The target was holo-[acyl-carrier-protein] synthase from Eubacteriales.

Target sequence: MILGIGVDSIEISRVVKAMEKEYFVHRIFTEKERAEMEHAKRRGASDFAGKEAVVKAFGTGFAGIDACEVEILRRESGAPYVTLYGAARKKAEEMGITDWKISITNTKEVATAFVIAVADDVKE

Starting nanobody, numbered sequentially along the chain: QVQLQESGGGLVQAGGSLRLSCAASGYSISRYDMAWYRQAPGKEREFVAAISTGLGTHYADSVKGRFTISRDNAKNTVYLQMNSLKPEDTAVYYCAAILLEGLDMTPYWGQGTQVTVSS

In silico complex, binder last:
């Protein structure tokens, strides 16, 4: 069952420029995300778009949710996946969200993330 | 814009404690991340501690376990409790209100308060 949908597009250069500030990087990204970005700063734009898409699917934006509580990492295949912490995790539990589907695509200039918040089948 | 005034600085012996306060006026701090930075003579201003609008905290490695940041939005005030002070903590401490709007990060600075830790 689909409980929410979120989409975000953002100019990659704007995120890369914001990432020049160490405070921004630590405020927005988890330690694992920062490790994945060490040699690929443009991934930060994709991850930021993913975080925005998730909180749009909540319908709240980042009100009461820190961006680092929405973690966007890559599987070995390169596919993105969402992990939630803290207030973001609590929000997902309140909404009955049990899984996230996420897809990210980039042009040279723009990163776009699309997420679907899903619930498992109804219990007996 | 938001105006910030620090207080609570002074002279203290190594191992001592101080509590800094930063009173805000003009605007509510509820929409701002609040932070403390410090600047020793001849050095660049460096990050000390921050507390987000969501109450998440972050500390520089050099102060972890010794310093605690907190905020009271109702009193429009942020605090820095500094324990186990060392001579290397000697600096002017600046309060900052940081407005994060999407990717835009706009800092507003206080005037600073001197902290001097004698050995």
């Amino acid at each position: 069952m689909i409980l929410g949908i979120g989409v975000d597009s953002i100019e990659i250069s704007r995120v890369v420029k914001a990432m020049e500030k160490e405070y921004f990087v630590h405020r927005i990204f988890t330690e694992k995300e920062r490790a994945e970005m060490e040699h690929a700063k443009r991934r930060g734009a994709s991850d930021f778009a993913g975080k925005e898409a998730v909180v749009k699917a909540f319908g709240t934006g980042f009100a009461g949710i820190d961006a680092c509580e929405v973690e966007i990492l890559r599987r070995e295949s390169g596919a993105p996946y969402v992990t939630l912490y803290g207030a973001a995790r609590k929000k997902a539990e309140e909404m009955g969200i049990t899984d996230w589907k996420i897809s990210i695509t980039n042009t040279k200039e723009v990163a776009t993330a699309f997420v679907i918040a899903v619930a498992d089948d109804v219990k007996e | 814009q938001v105006q910030l005034q620090e207080s609570g600085g002074g002279l203290v012996q190594a191992g001592g404690s101080l509590r800094l306060s930063c009173a805000a006026s003009g605007y509510s701090i509820s929409r701002y991340d609040m932070a403390w930075y410090r600047q020793a003579p001849g050095k660049e201003r460096e990050f000390v501690a921050a507390i987000s609008t969501g109450l998440g905290t972050h500390y520089a490695d050099s102060v972890k376990g010794r310093f605690t940041i907190s905020r009271d939005n109702a009193k429009n005030t942020v605090y820095l409790q500094m324990n186990s002070l060392k001579p290397e903590d000697t600096a002017v401490y600046y309060c900052a209100a940081i407005l994060l709007e999407g990717l835009d990060m706009t800092p507003y600075w206080g005037q600073g308060t001197q902290v001097t830790v004698s050995s």

All structures and effects described here are a structural model's predictions, plausible but untested by experiment.

## Mutant 1: G102L

The mutation G102L, in the binder's CDR3, sharply decreased predicted affinity relative to the starting design, which remained the baseline. Glycine had only grazed target F24 and F48, and with leucine the binder could not be placed reliably. The loop may have needed glycine's small size or backbone flexibility.

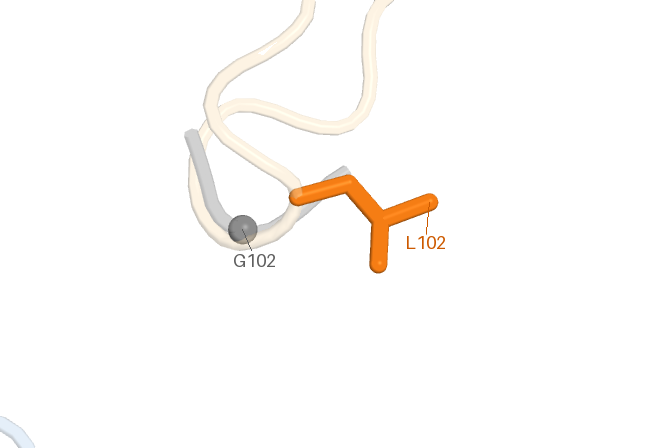
G102L, with no target residue near enough to draw; close-ups show old side chains in gray, new ones in orange and target residues in blue. Throughout, dashed lines are the polar contacts of just the one model drawn; the text goes by what most predictions agree on, which may be fewer bonds.

## Mutant 2: G56I

With G56I in CDR2, computed binding went up. Glycine had made no lasting contact, whereas isoleucine rested against target D66, C68 and E69. Binder H58 also gained a hydrogen bond to the backbone of target H26. The branched side chain probably covered unused surface, since even acidic residues offer carbon atoms to pack against. This mutant became the baseline.

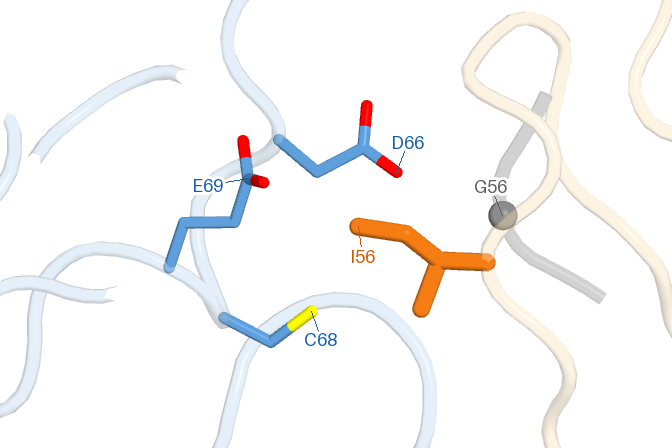
G56I beside target D66, C68 and E69.

## Mutant 3: L103F

Predicted affinity decreased with L103F in CDR3. Leucine had nestled among target I10, R14, V15, A18, F24 and F48, a mostly hydrophobic patch. Phenylalanine lost V15 and A18 while keeping the rest, suggesting that a flat ring fitted less well than a branched chain.

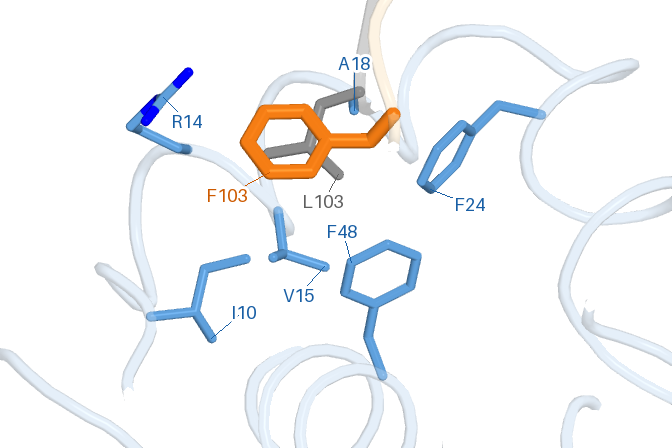
L103F among target I10, R14, V15, A18, F24 and F48.

## Mutant 4: L103W

At the same position, L103W sent computed binding far down. Leucine's contacts with the hydrophobic patch gave way to a complex with no dependable arrangement. Tryptophan's larger ring system probably worsened the mismatch in shape, and the baseline kept L103.

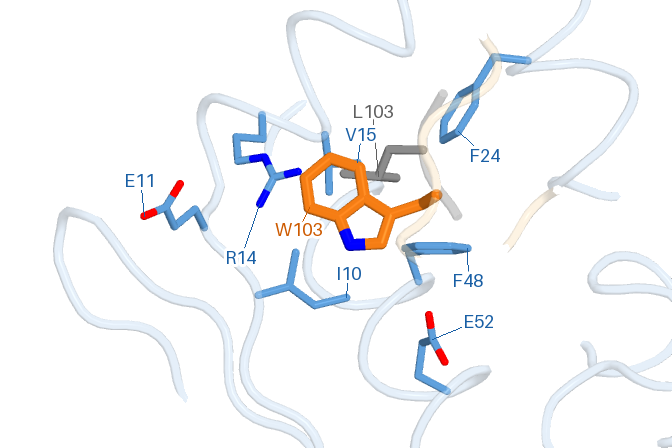
L103W with target I10, E11, R14, V15, F24, F48 and E52.

## Mutant 5: D33L

The CDR1 mutation D33L caused a large decrease in predicted affinity. Aspartate had lain against target Y23 and R27, forming a hydrogen bond with the tyrosine and a salt bridge with the arginine. Leucine's side chain can form neither, which may explain why the mutant had no clear placement on the target.

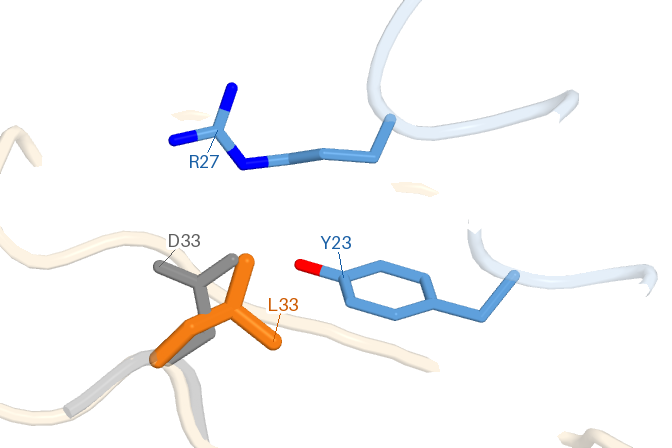
D33L laid onto the baseline's pose, with target Y23 and R27.

## Mutant 6: Y32F

Computed binding went up when Y32F removed a hydroxyl group from CDR1. Neither ring touched the target consistently, although binder M105 gained contact with target R27. The effect may have been indirect, as the mutated residue's own contacts did not explain it. Y32F joined G56I in the baseline.

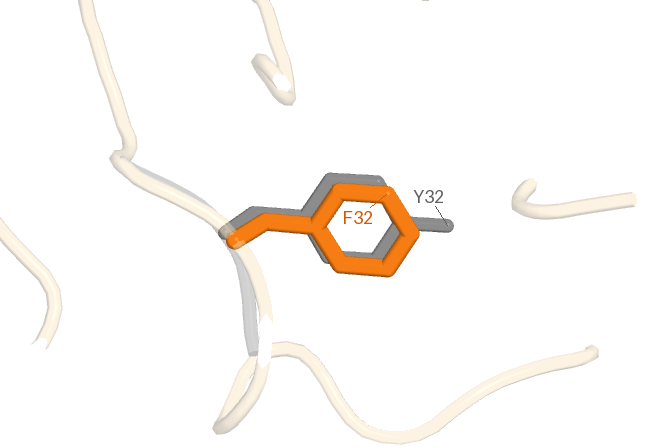
Y32F, with no target residue close enough to show.

## Mutant 7: M105E

M105E put a negative charge in CDR3, and predicted affinity decreased. Methionine had leaned on target Y23, F24 and R27. Glutamate gave up Y23 but added a hydrogen bond to the F24 backbone and a salt bridge to R27. Meanwhile, binder D33 lost its own bridge to that arginine, and binder S52 lost contact with it. The new charge seemed to compete for a partner already in use.

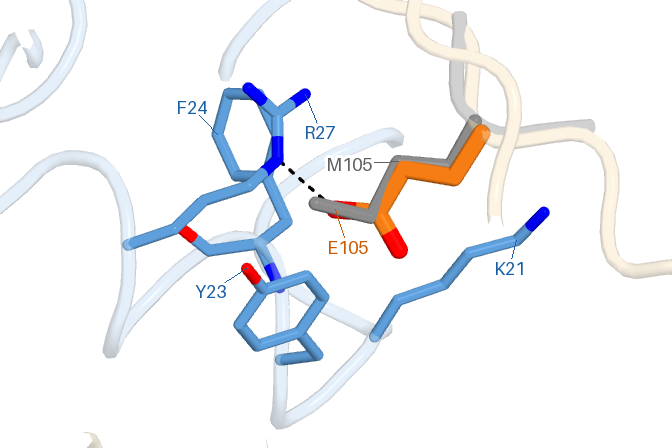
M105E near target K21, Y23, F24 and R27.

## Mutant 8: H58L

After H58L in CDR2, computed binding went down steeply. Histidine had touched target Y23 and H26 and hydrogen-bonded to the H26 backbone. Leucine touched H26 and R27 without that bond. Binder F47, in the framework, also lost target E22 and H26, and binder M105 lost R27. The polar ring probably helped seat this whole part of the interface.

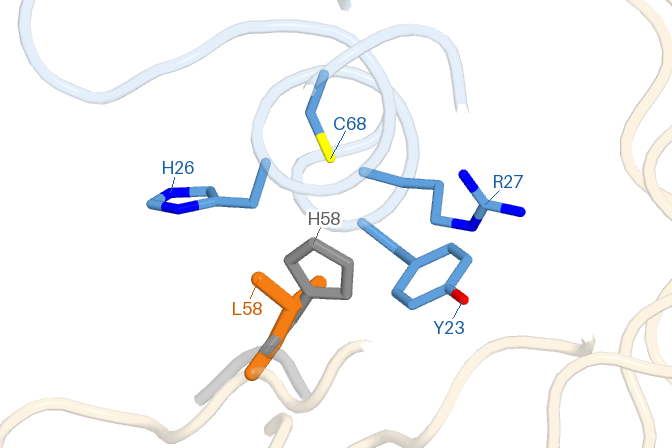
H58L with target Y23, H26, R27 and C68.

## Mutant 9: M105F

Predicted affinity decreased greatly with M105F in CDR3. Phenylalanine met target Y23, F24 and R27 just as methionine had, so the contacts did not account for the loss. One possibility is that flexible methionine followed this surface more closely than a rigid ring could.

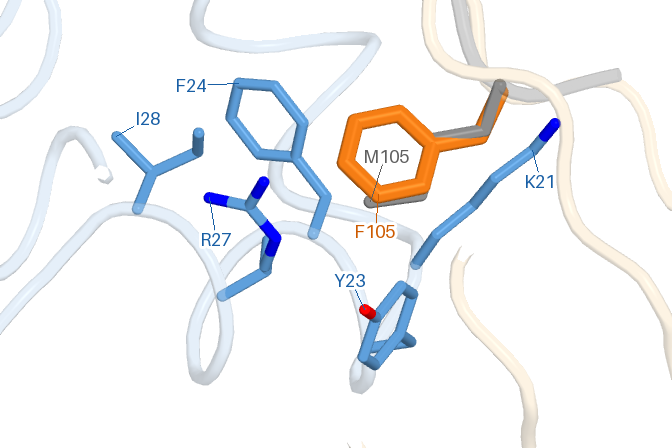
M105F beside target K21, Y23, F24, R27 and I28.

## Mutant 10: S52A

S52A removed a hydroxyl from CDR2 and drove computed binding far down. In the baseline, serine touched target R27 and hydrogen-bonded to target D66. Alanine kept only the R27 contact, while binder M105 lost its own contact with that arginine. The missing hydrogen bond was a likely contributor.

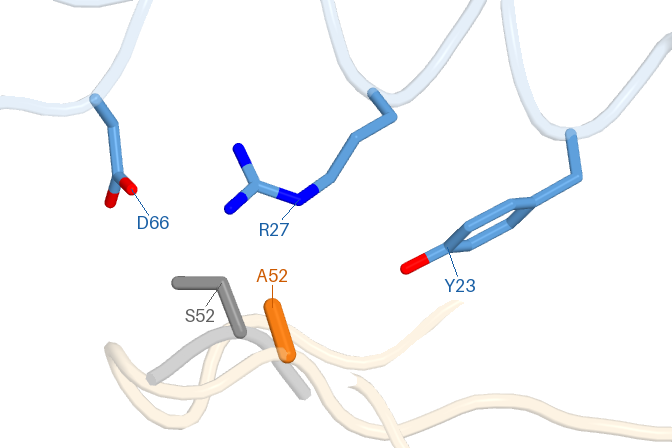
S52A near target Y23, R27 and D66.

## Mutant 11: L103T

A decrease in predicted affinity followed L103T in CDR3. The smaller, more polar threonine retained target V15, F24 and F48 but no longer reached I10 or R14. Binder L100 picked up target F24, while binder F47 and H58 stopped packing against target H26 and binder M105 lost target R27. Taken with the aromatic mutants, this suggested that the patch suited leucine's particular size and shape.

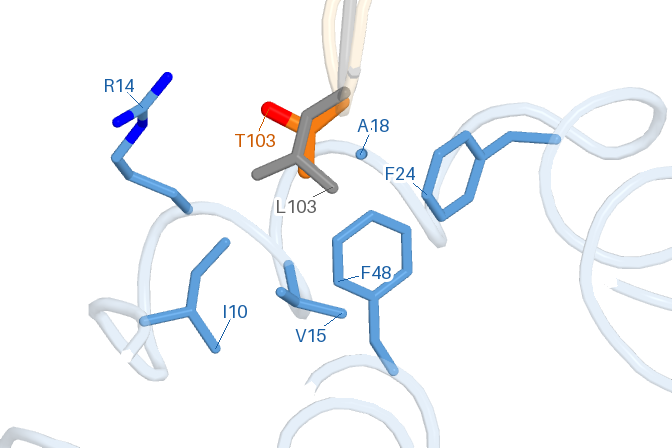
L103T among target I10, R14, V15, A18, F24 and F48.

## Mutant 12: S52T

Computed binding went down sharply with S52T in CDR2. Like serine, threonine touched target R27 and hydrogen-bonded to target D66. Elsewhere, binder M105 gained target K21, but binder F47 lost target E22 and H26, and binder H58 lost target Y23. The added methyl group may have shifted the neighbouring contacts, so position 52 appeared to need small size as well as a hydroxyl.

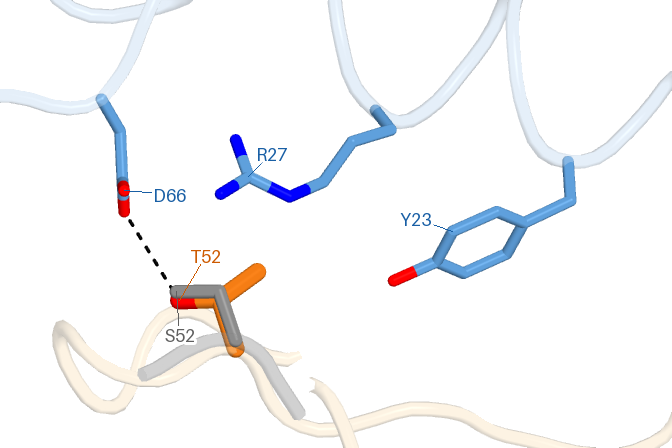
S52T with target Y23, R27 and D66.

## Mutant 13: G54N

G54N, also in CDR2, increased predicted affinity. Where glycine had merely brushed target D66, asparagine settled against target G64 and D66 and formed a hydrogen bond with the latter. An amide is a good donor for a carboxylate, and it probably reinforced the hold of binder S52 and I56 on this target loop. The baseline now carried Y32F, G54N and G56I.

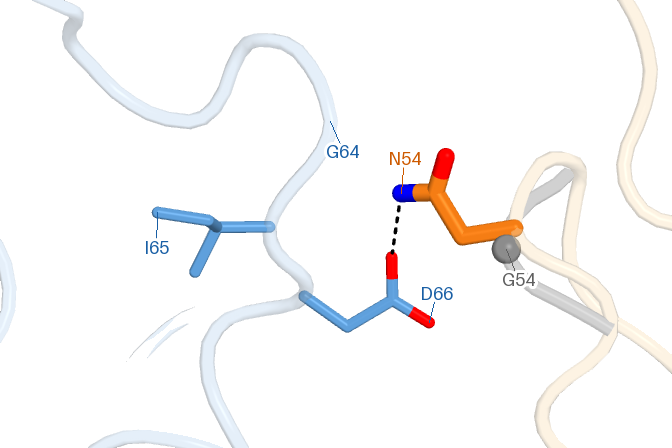
G54N beside target G64, I65 and D66.

## Mutant 14: I56T

With I56T in CDR2, predicted affinity decreased markedly. Threonine made a hydrogen bond to target D66 but gave up isoleucine's packing against D66, C68 and E69. Binder L103 gained target A18, while binder M105 lost target R27. A further polar bond apparently could not replace the surface covered by the larger nonpolar side chain.

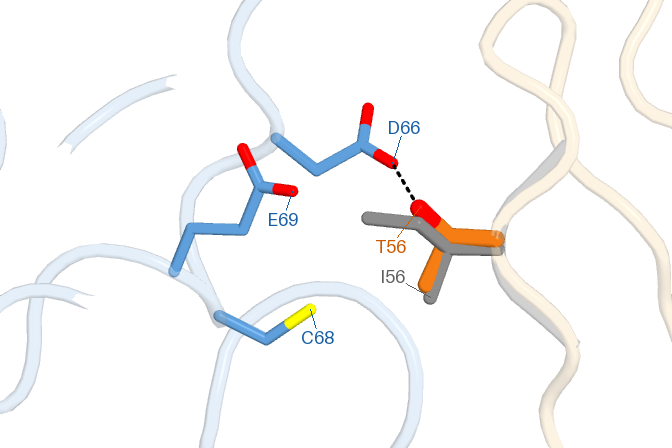
I56T near target D66, C68 and E69.

## Mutant 15: D33Q

D33Q in CDR1 brought computed binding far below the baseline. Aspartate had supplied the hydrogen bond to target Y23 and the salt bridge to target R27; with glutamine, the binder's position became uncertain. Glutamine can hydrogen-bond but is longer and neutral, so polarity alone seemed insufficient.

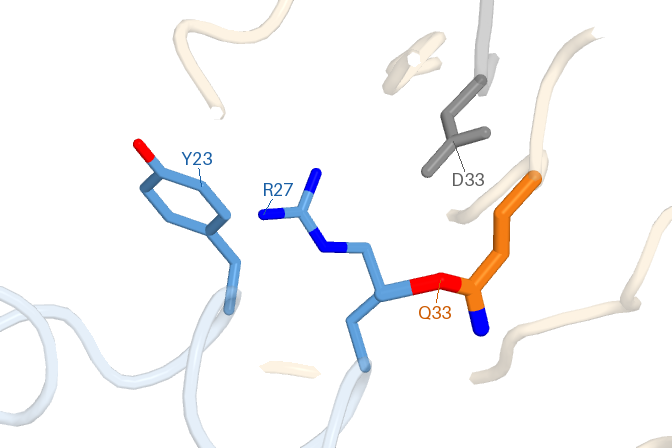
D33Q with target Y23 and R27.

## Mutant 16: H58K

Computed binding went down with H58K in CDR2. Lysine still touched target H26 but lacked histidine's backbone hydrogen bond and its contacts with target Y23 and R27. Binder F47 and S52 also lost contacts, while binder D33, L100 and L103 gained some. As with leucine, the result suggested that histidine's combination of ring shape and hydrogen bonding was hard to replace.

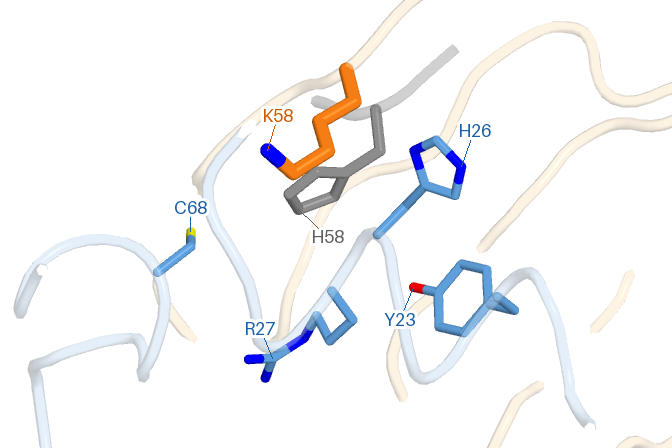
H58K beside target Y23, H26, R27 and C68.

## Mutant 17: D33I

A steep decrease in predicted affinity came with D33I in CDR1. Isoleucine could not reproduce aspartate's bonds to target Y23 and R27, and no trustworthy arrangement of the complex emerged. Every replacement tried here removed the negative charge, pointing to the salt bridge as a probable anchor.

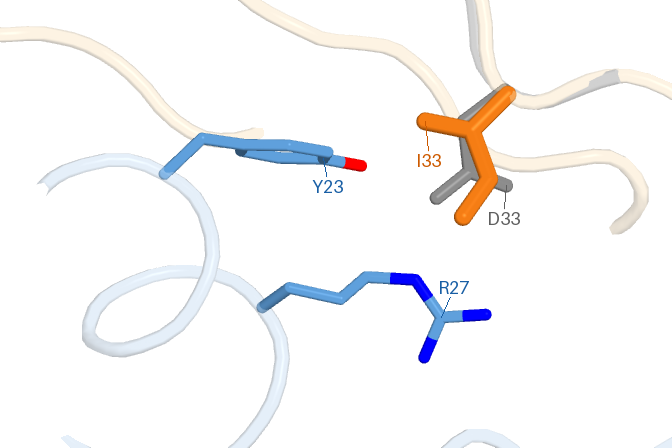
D33I overlaid on the baseline's pose, with target Y23 and R27.

## Mutant 18: Y59H

Y59H in CDR2 left computed binding essentially unchanged. Tyrosine and histidine both only skimmed target H26, which probably gave the side chain little influence on the interface. The baseline kept Y59.

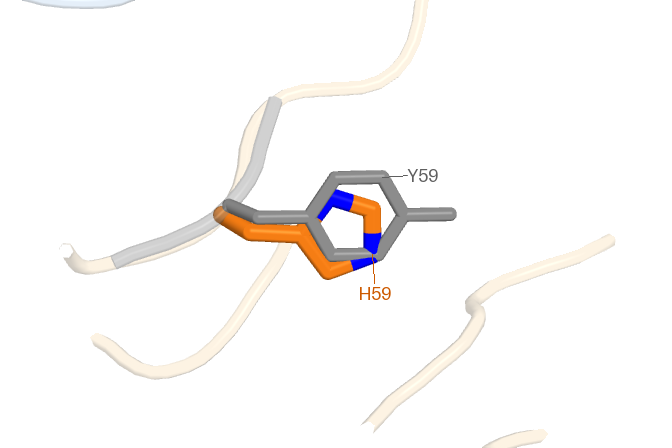
Y59H, with no target residue near enough to appear.

## What the predictions favored

The best design combined Y32F, G54N and G56I, with a confidently modelled interface and a predicted affinity far above that of the start.

Final sequence: QVQLQESGGGLVQAGGSLRLSCAASGYSISRFDMAWYRQAPGKEREFVAAISTNLITHYADSVKGRFTISRDNAKNTVYLQMNSLKPEDTAVYYCAAILLEGLDMTPYWGQGTQVTVSS

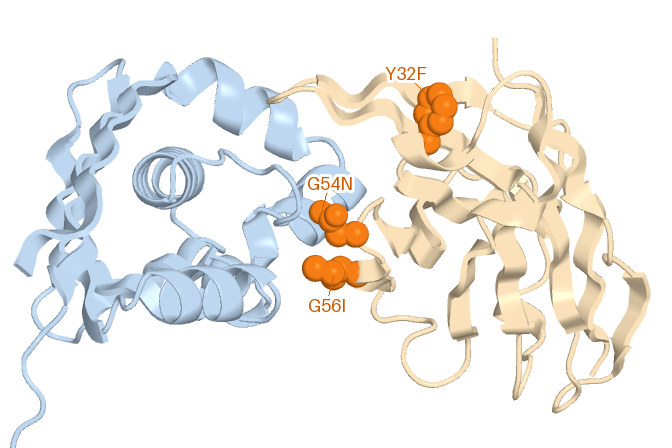
The whole final complex, with the target pale blue, the binder pale orange and the side chains from Y32F, G54N and G56I as orange spheres.

Against the target helix bearing Y23, H26 and R27, the predictions favored specific partners on the binder: aspartate at 33 for its salt bridge and hydrogen bond, histidine at 58 for packing and a bond to the target backbone, and flexible methionine at 105. Binder F47, A50 and I98 also surrounded target Y23, and binder K64 paired with target E31, though these positions were never varied. The target's hydrophobic patch around I10, V15, F24 and F48 was best served by leucine at binder position 103.

Around target D66, computed binding was best with a small hydroxyl side chain at binder position 52, an amide at 54 and a branched hydrophobic residue at 56. Phenylalanine was preferred to tyrosine at 32, despite making no steady contact.

The predictions argued against neutralizing binder D33, adding a competing acid or a rigid ring at 105, and replacing G102 with leucine. They also disfavored aromatic residues or threonine at 103, threonine at 56, and giving up H58 or S52, where even one extra methyl group was costly.